# A nanobody against the molybdopterin synthase sulfur carrier subunit

Target, the molybdopterin synthase sulfur carrier subunit from Planctomycetota: MTFTVKLFAAMRDLAGSDTVEVELPDGTTVGDLRREIAKQIPLARTLLLRSNIAVNHEAAENEQPLQTADEVAVIPPVSGG

Starting nanobody, numbered sequentially along the chain: QVQLQESGGGLVQAGGSLRLSCAASGRTFNIVSVGWFRKAPGKEREFVAAIRLETGIIYYADSVKGRFAFSRDNAKNTVYLQMNSLKPEDTAVYYCVAVKYLGDDDDDDDFEDYWGQGTQVTVSS

A model of the two together, with the target as the first chain:
Amino acid sequence: MTFTVKLFAAMRDLAGSDTVEVELPDGTTVGDLRREIAKQIPLARTLLLRSNIAVNHEAAENEQPLQTADEVAVIPPVSGG
Amino acid sequence: QVQLQESGGGLVQAGGSLRLSCAASGRTFNIVSVGWFRKAPGKEREFVAAIRLETGIIYYADSVKGRFAFSRDNAKNTVYLQMNSLKPEDTAVYYCVAVKYLGDDDDDDDFEDYWGQGTQVTVSS
Repeated sequence: MTFTVKLFAAMRDLAGSDTVEVELPDGTTVGDLRREIAKQIPLARTLLLRSNIAVNHEAAENEQPLQTADEVAVIPPVSGG
Repeated sequence: QVQLQESGGGLVQAGGSLRLSCAASGRTFNIVSVGWFRKAPGKEREFVAAIRLETGIIYYADSVKGRFAFSRDNAKNTVYLQMNSLKPEDTAVYYCVAVKYLGDDDDDDDFEDYWGQGTQVTVSS
């Protein structure tokens, strides 16, 4: 499975792109996707820990399985400032 | 452990240039990424620029693209940030960061971040 993961705000800056391509085996989860992004952009690990992963426009838990047609985005936290 | 030493900060007039350096020492094997962040008073720490060492890909924050240039000297374990066309809004403490892979093939969370002490950049109007 290959996902074109949408990136916003600080995640977009850290990646240098509006998206990141993530290749994952069938049967993987949101948590696996988060870990793969962290491997591709290691400086983003701290921000990723504080970020939500949205699947089809809804926040998803790390245990949620991914499907090939899922739309995935990284939603960084809303800054209090 | 990795030790990072920043240098090259200072006071400069708007439109001027500075070159920051970050020298790494200690156990520097398996560093996978090196970058620069900055912290201004009253603002959150923000990303400036970084390199992914495996691919050589360099990334910049939108606010510095075209004005800042990241480079490296692998023989000296040193990275540089050339800052041109400086603006008062670039005033901040600039921190170097290195990410080290510490795990084996089975450990997904075996990265560690090492930060320098920071170097002050002040841009006067």

All structures and outcomes here are computed predictions that have not been checked by experiment.

## CDR2 and the surface facing target L43

The first mutant changes the binder's E to I at position 54 and Y to T at position 59, both in CDR2. E54 has no lasting contact, while Y59 rests on target A15 and G16. How does it compare with the start?

Result: It ranks better and becomes the working design. T59 keeps the old contacts, packs against target L14 and hydrogen-bonds to its backbone, and binder D108 now meets target K39. I54 makes no stable contact, so the new hydrogen bond is the likelier contributor, though neither change is isolated.

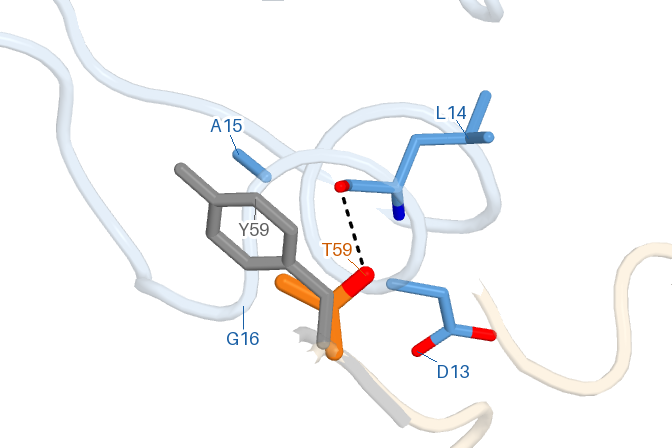
Y to T at position 59 beside target D13 to G16, with the old side chain gray, the new one orange and target residues blue. Only one of the repeated predictions is pictured each time, with dashes for its possible hydrogen bonds; the text follows the consensus of the predictions, so the two can differ.

What follows from V to T at position 34 and G to T at position 35 in CDR1, plus V to I at position 99 and D to A at position 105 in CDR3? V34 and G35 graze target L43, V99 lies against target P42 and L43, and D105 has no regular partner.

Result: Computed binding goes down sharply, and the changes are dropped. No reliable complex is predicted. Extra bulk at 35 or 99 may crowd target L43, but there are no contacts to confirm this.

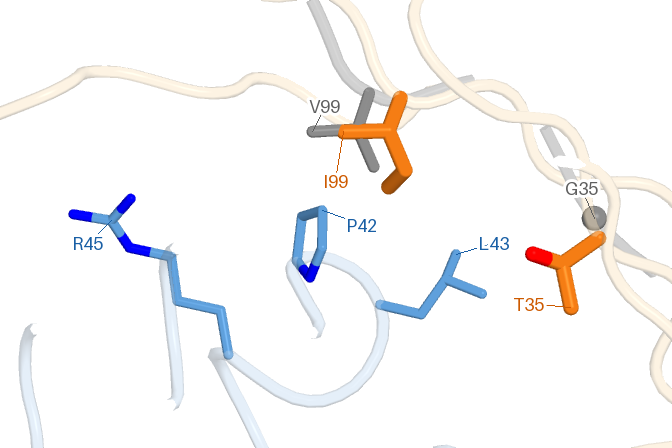
V to I at position 99 and G to T at position 35, with target P42, L43 and R45.

In CDR2, R52 hydrogen-bonds to the backbone of target A15 and leans on target I41 and P42. In CDR3, D109 has no settled contact. What happens with R to N at position 52 and D to N at position 109?

Result: Predicted affinity falls, so the working design stands. N52 bonds to the backbone of target Q40 but lacks arginine's packing. N109 touches target K39, while binder D108 loses its packing and salt bridge there. Either loss could account for the decline.

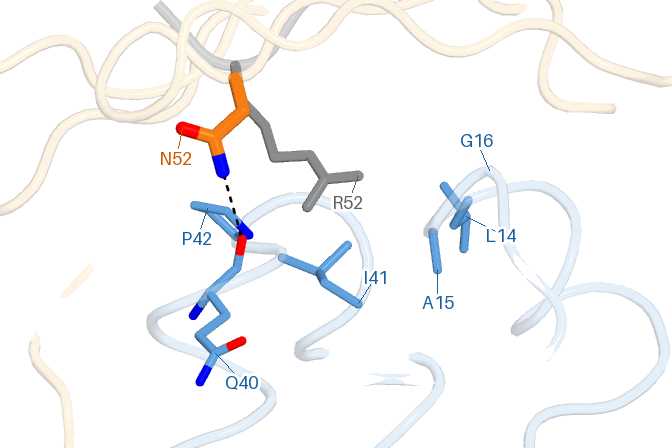
R to N at position 52, with target L14 to G16 and Q40 to P42.

Consider S to N at position 33, V to I at position 97, D to F at position 105 and F to L at position 111. S33 in CDR1 touches target P42 and L43. In CDR3, V97 meets target L43, F111 meets target R45, and D105 has no consistent contact. How does this mutant fare?

Result: It ranks far worse and is discarded, with no dependable placement on the target. Larger residues at 33 and 97 may leave target L43 too little room, although the other changes could share the blame.

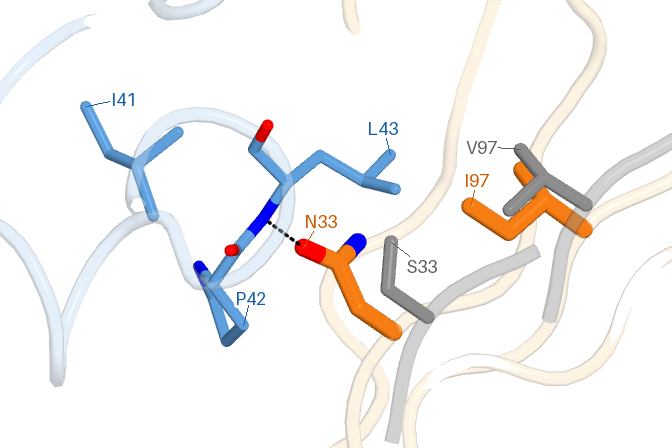
S to N at position 33 and V to I at position 97, with target I41 to L43.

What about R to Y at position 52, I to K at position 57 and F to M at position 111? R52 spans target A15, I41 and P42, its CDR2 neighbor I57 has no stable contact, and F111 lies on target R45.

Result: Predicted affinity rises, and all three are carried forward. Y52 hydrogen-bonds to the backbone of target L14 and covers target I41 to L43. K57 bonds to the backbone of target A15 and touches target G16, while M111 contacts target P42 as well as R45. Together these gains seem to outweigh binder D108 losing its salt bridge and packing with target K39.

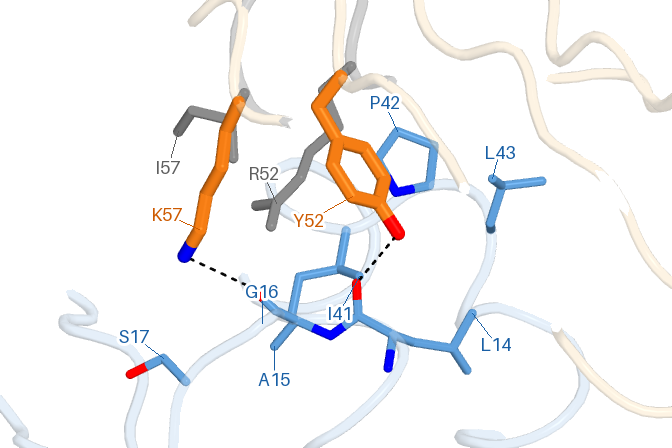
R to Y at position 52 and I to K at position 57, with target L14 to S17 and I41 to L43.

Binder Y52 and T59 both bond to the backbone of target L14, and V99 sits against target P42 and L43. What is the effect of Y to F at position 52, T to Y at position 59 and V to I at position 99?

Result: The combination is predicted to weaken binding greatly and is not kept. No credible bound arrangement emerges. Phenylalanine lacks a hydroxyl, and tyrosine holds its hydroxyl much farther out than threonine, so the bonding to target L14 may be lost. Crowding at 99 is also possible.

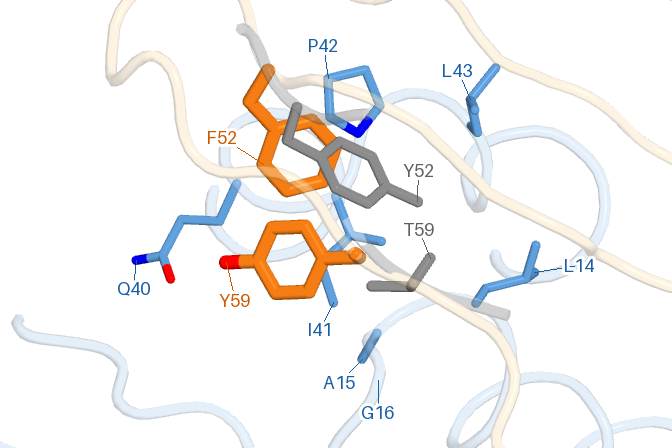
Y to F at position 52 and T to Y at position 59, with target L14 to G16 and Q40 to L43.

How does the binder respond to Y to N at position 52 and G to S at position 56? Y52 links target L14 with I41 to L43, whereas G56, also in CDR2, has no persistent contact.

Result: Computed binding goes down, and the mutant is set aside. N52 bonds to the backbone of target Q40, S56 finds no partner, and binder K57 stops packing against target G16. Asparagine is probably too short to replace the ring's contacts in this version of the loop.

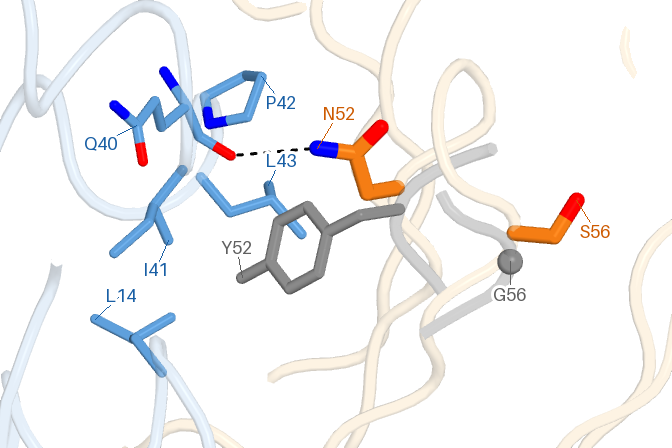
Y to N at position 52 and G to S at position 56, with target L14 and Q40 to L43.

## The CDR3 edge and the neighboring core

In CDR3, Y101 has no regular contact, and D109 packs and forms a salt bridge with target K39. Which way does the prediction move with Y to K at position 101 and D to N at position 109?

Result: Computed binding goes up, and both changes join the working design. N109 still touches target K39 without the salt bridge, and K101 gains no partner. The contacts do not explain the improvement. Reduced repulsion within the very acidic CDR3 is one possibility.

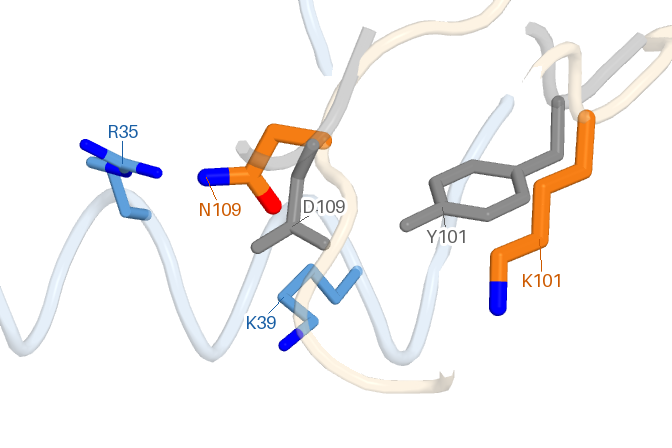
D to N at position 109 and Y to K at position 101, with target R35 and K39.

What comes of S to R at position 33 and D to Q at position 106? S33 contacts target L43, and D106 in CDR3 makes a backbone hydrogen bond with target K39.

Result: Predicted affinity falls steeply, and neither change stays. The binder's placement becomes uncertain. A long, charged arginine would plausibly fit poorly against target L43, though the change at 106 could also disturb CDR3.

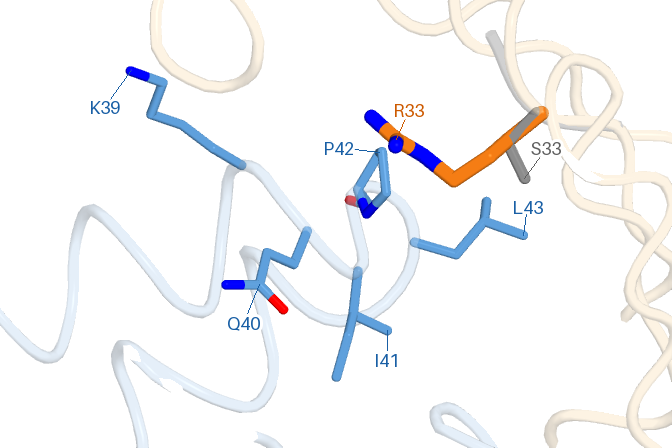
S to R at position 33, overlaid on the working design's pose, with target K39 to L43.

Take G to I at position 35, Y to W at position 52, V to H at position 97 and D to Q at position 113. G35 brushes target L43, V97 rests on it, Y52 contacts target L14 and I41 to L43, and D113 in CDR3 forms a salt bridge with target R45. Where does this mutant rank?

Result: It ranks far worse and is rejected, yielding no trustworthy complex. Added bulk around target L43 and removal of the charge facing target R45 are both plausible causes, and they cannot be separated here.

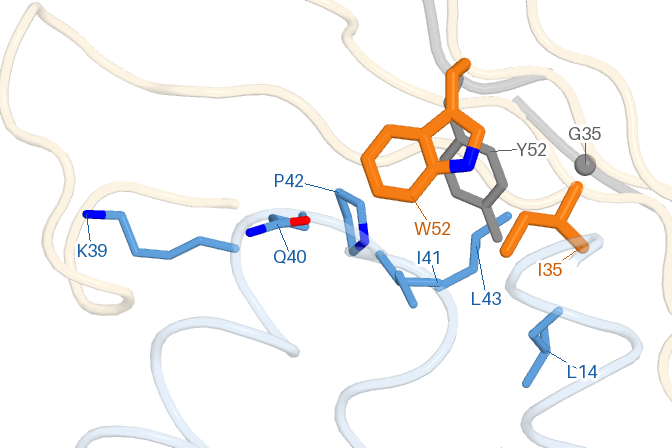
Y to W at position 52 and G to I at position 35, overlaid on the working design's pose, with target L14 and K39 to L43.

Binder Y52 still reaches target L14 and I41 to L43, and binder N109 touches target K39. What do Y to M at position 52 and N to G at position 109 do?

Result: They are predicted to weaken binding and are left out. M52 retains only the contact with target I41, and G109 loses target K39. A flexible, nonpolar chain seems a poor substitute for tyrosine's ring and hydroxyl, though the loss at 109 may also matter.

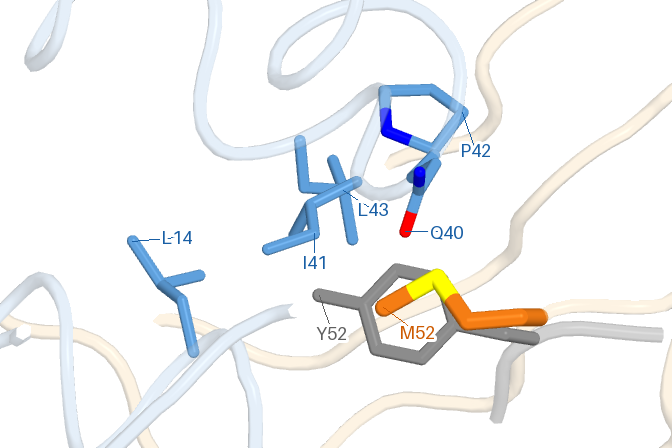
Y to M at position 52, with target L14 and Q40 to L43.

## The surface facing target L14 to G16

How do T to Y at position 59 and M to L at position 111 compare with the working design? T59 bonds to the backbone of target L14 and lies along target A15 and G16. M111 touches target P42 and R45.

Result: Computed binding goes down a long way, with no convincing docked structure, so T59 and M111 remain. The starting design accommodates Y59, but the ring may suit the altered CDR2 less well. Branched leucine could also fit less easily than methionine.

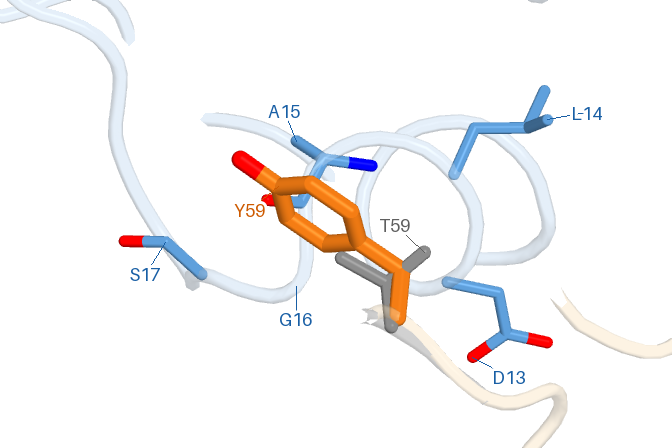
T to Y at position 59, overlaid on the working design's pose, with target D13 to S17.

V32 in CDR1 rests on target P42, and binder T59 contacts target L14 to G16. What happens with V to S at position 32 and T to L at position 59?

Result: The mutant ranks far worse and is not adopted. S32 only grazes target P42. L59 packs against target A15 and G16, but its side chain cannot hydrogen-bond. Binder Y52 also loses its packing with target L14, and binder K57 its contacts with target A15 and G16. This suggests that T59 helps seat CDR2, although the loss of valine may contribute.

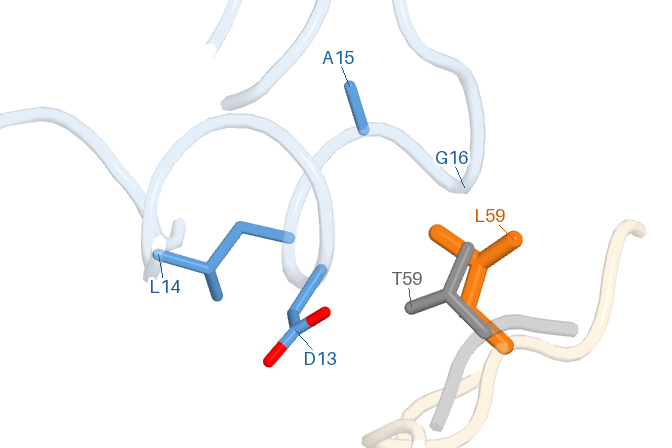
T to L at position 59, with target D13 to G16.

What is predicted for Y to N at position 52, T to R at position 55 and G to S at position 56 in CDR2, with G to S at position 103 in CDR3? Of the old residues, only Y52 has lasting contacts, with target L14 and I41 to L43.

Result: Predicted affinity rises, and this becomes the working design. N52 bonds to the backbone of target Q40, while R55 packs against that residue and bonds to the backbone of target A15. Neither serine finds a partner. Binder F37 gains contact with target L43, binder I54 with target P42, and binder K57 bonds to the backbone of target G16. Since the earlier N52 mutants rank worse, R55 may supply the reach that asparagine lacks, though it is never changed alone.

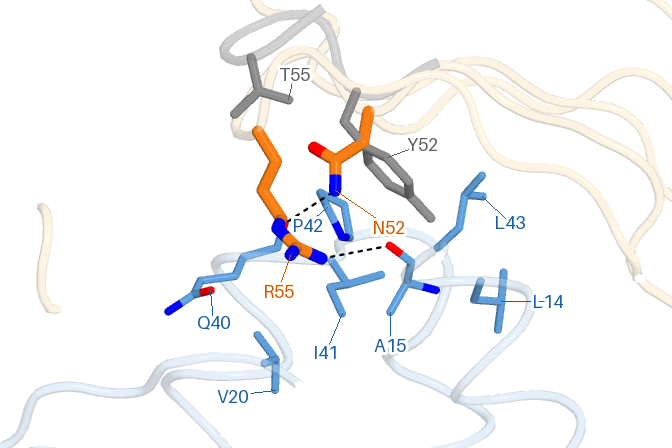
Y to N at position 52 and T to R at position 55, with target L14, A15, V20 and Q40 to L43.

Binder G35 lightly touches target L43, and binder K57 packs against target G16 and bonds to its backbone. How do G to F at position 35 and K to A at position 57 fare?

Result: They are predicted to weaken binding severely and are dropped. The complex cannot be modelled with confidence. A ring at 35 may collide with target L43, and alanine probably cannot reach target G16.

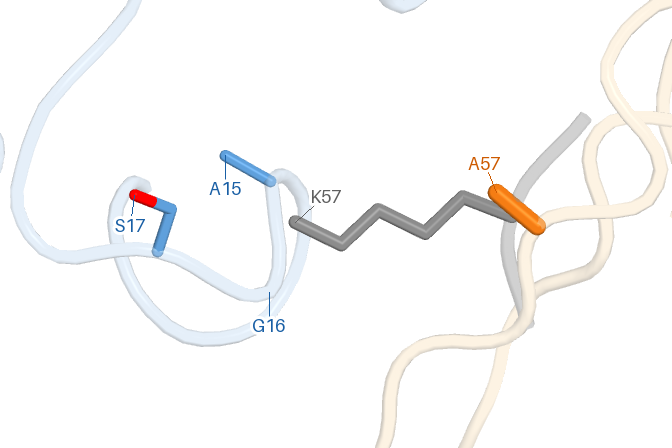
K to A at position 57, overlaid on the working design's pose, with target A15 to S17.

## The rim and the surface facing target P42

What about L to Y at position 53 in CDR2 and E to H at position 112 in CDR3? L53 has no sustained contact, and E112 only skims target R45.

Result: The mutant ranks better, and both changes are kept. Y53 has no stable partner either, and H112 remains marginal to target R45, so the contacts leave the gain unexplained.

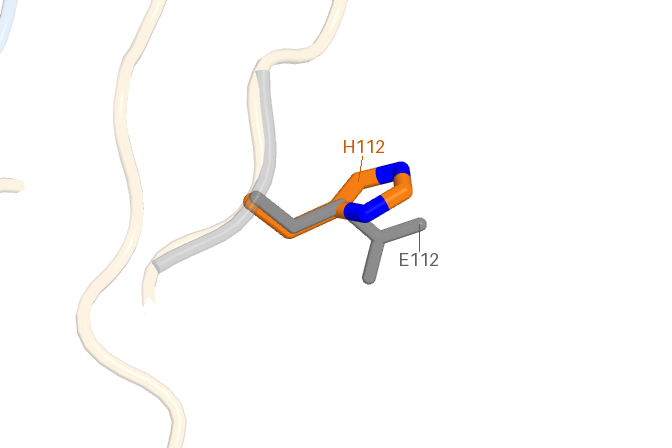
E to H at position 112, with no target residue near enough to draw.

Binder S33 sits against target P42 and L43, and D107 in CDR3 brushes target K39. What follows from S to V at position 33 and D to W at position 107?

Result: Computed binding goes down sharply, and the working design is unchanged. V33 and W107 make the same contacts as their predecessors. Binder F47 gains target L43 and binder R55 gains target I41, while binder V32 loses target P42. These shifts hardly explain so large a fall, though valine's branch may displace CDR1.

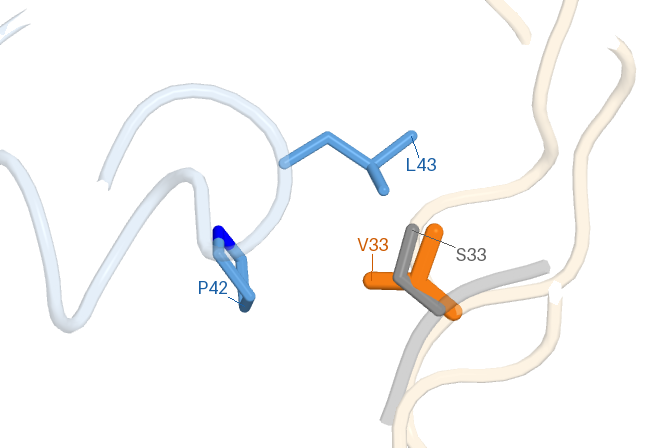
S to V at position 33, with target P42 and L43.

## The whole interface

The best design is the mutant that introduces Y53 and H112. It ranks far better than the start, and its interface is predicted with confidence.

Its sequence: QVQLQESGGGLVQAGGSLRLSCAASGRTFNIVSVGWFRKAPGKEREFVAAINYIRSKITYADSVKGRFAFSRDNAKNTVYLQMNSLKPEDTAVYYCVAVKKLSDDDDDNDMHDYWGQGTQVTVSS

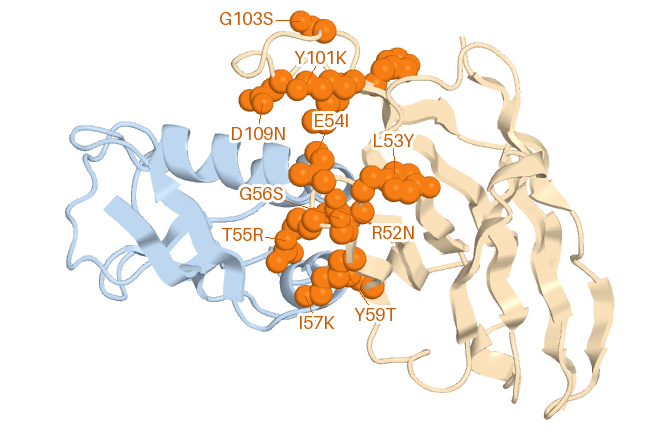
The final complex, with the target pale blue, the binder pale orange and side chains that differ from the start as orange spheres.

The predictions favor a close-fitting, mostly nonpolar surface around target P42 and L43, formed by binder V32, S33, F37, I54, V97, V99 and M111. Small residues appear safest at 33 and 35. Every mutant that enlarges 33, 35, 97 or 99 ranks far worse, although each carries other changes too.

They also favor CDR2 side chains that can hydrogen-bond to the target's backbone: a short hydroxyl at 59 for target L14, and long donors at 55 and 57 for target A15 and G16. Tyrosine or leucine at 59 is best avoided. Position 52 seems to depend on its neighbors, with tyrosine favored alongside T55, and asparagine coming out ahead only in the company of R55.

At the edges, the favored design keeps aromatic F47 against target D13 and L14, a backbone bond between D106 and target K39, and acidic D62 and D113 opposite target R12 and R45, respectively. Not every salt bridge needs preserving, since predicted affinity rises in the mutant that gives up the one between binder D109 and target K39. Above all, the predictions favor leaving room for target L43 while keeping CDR2 hydrogen-bonded to target L14 through G16.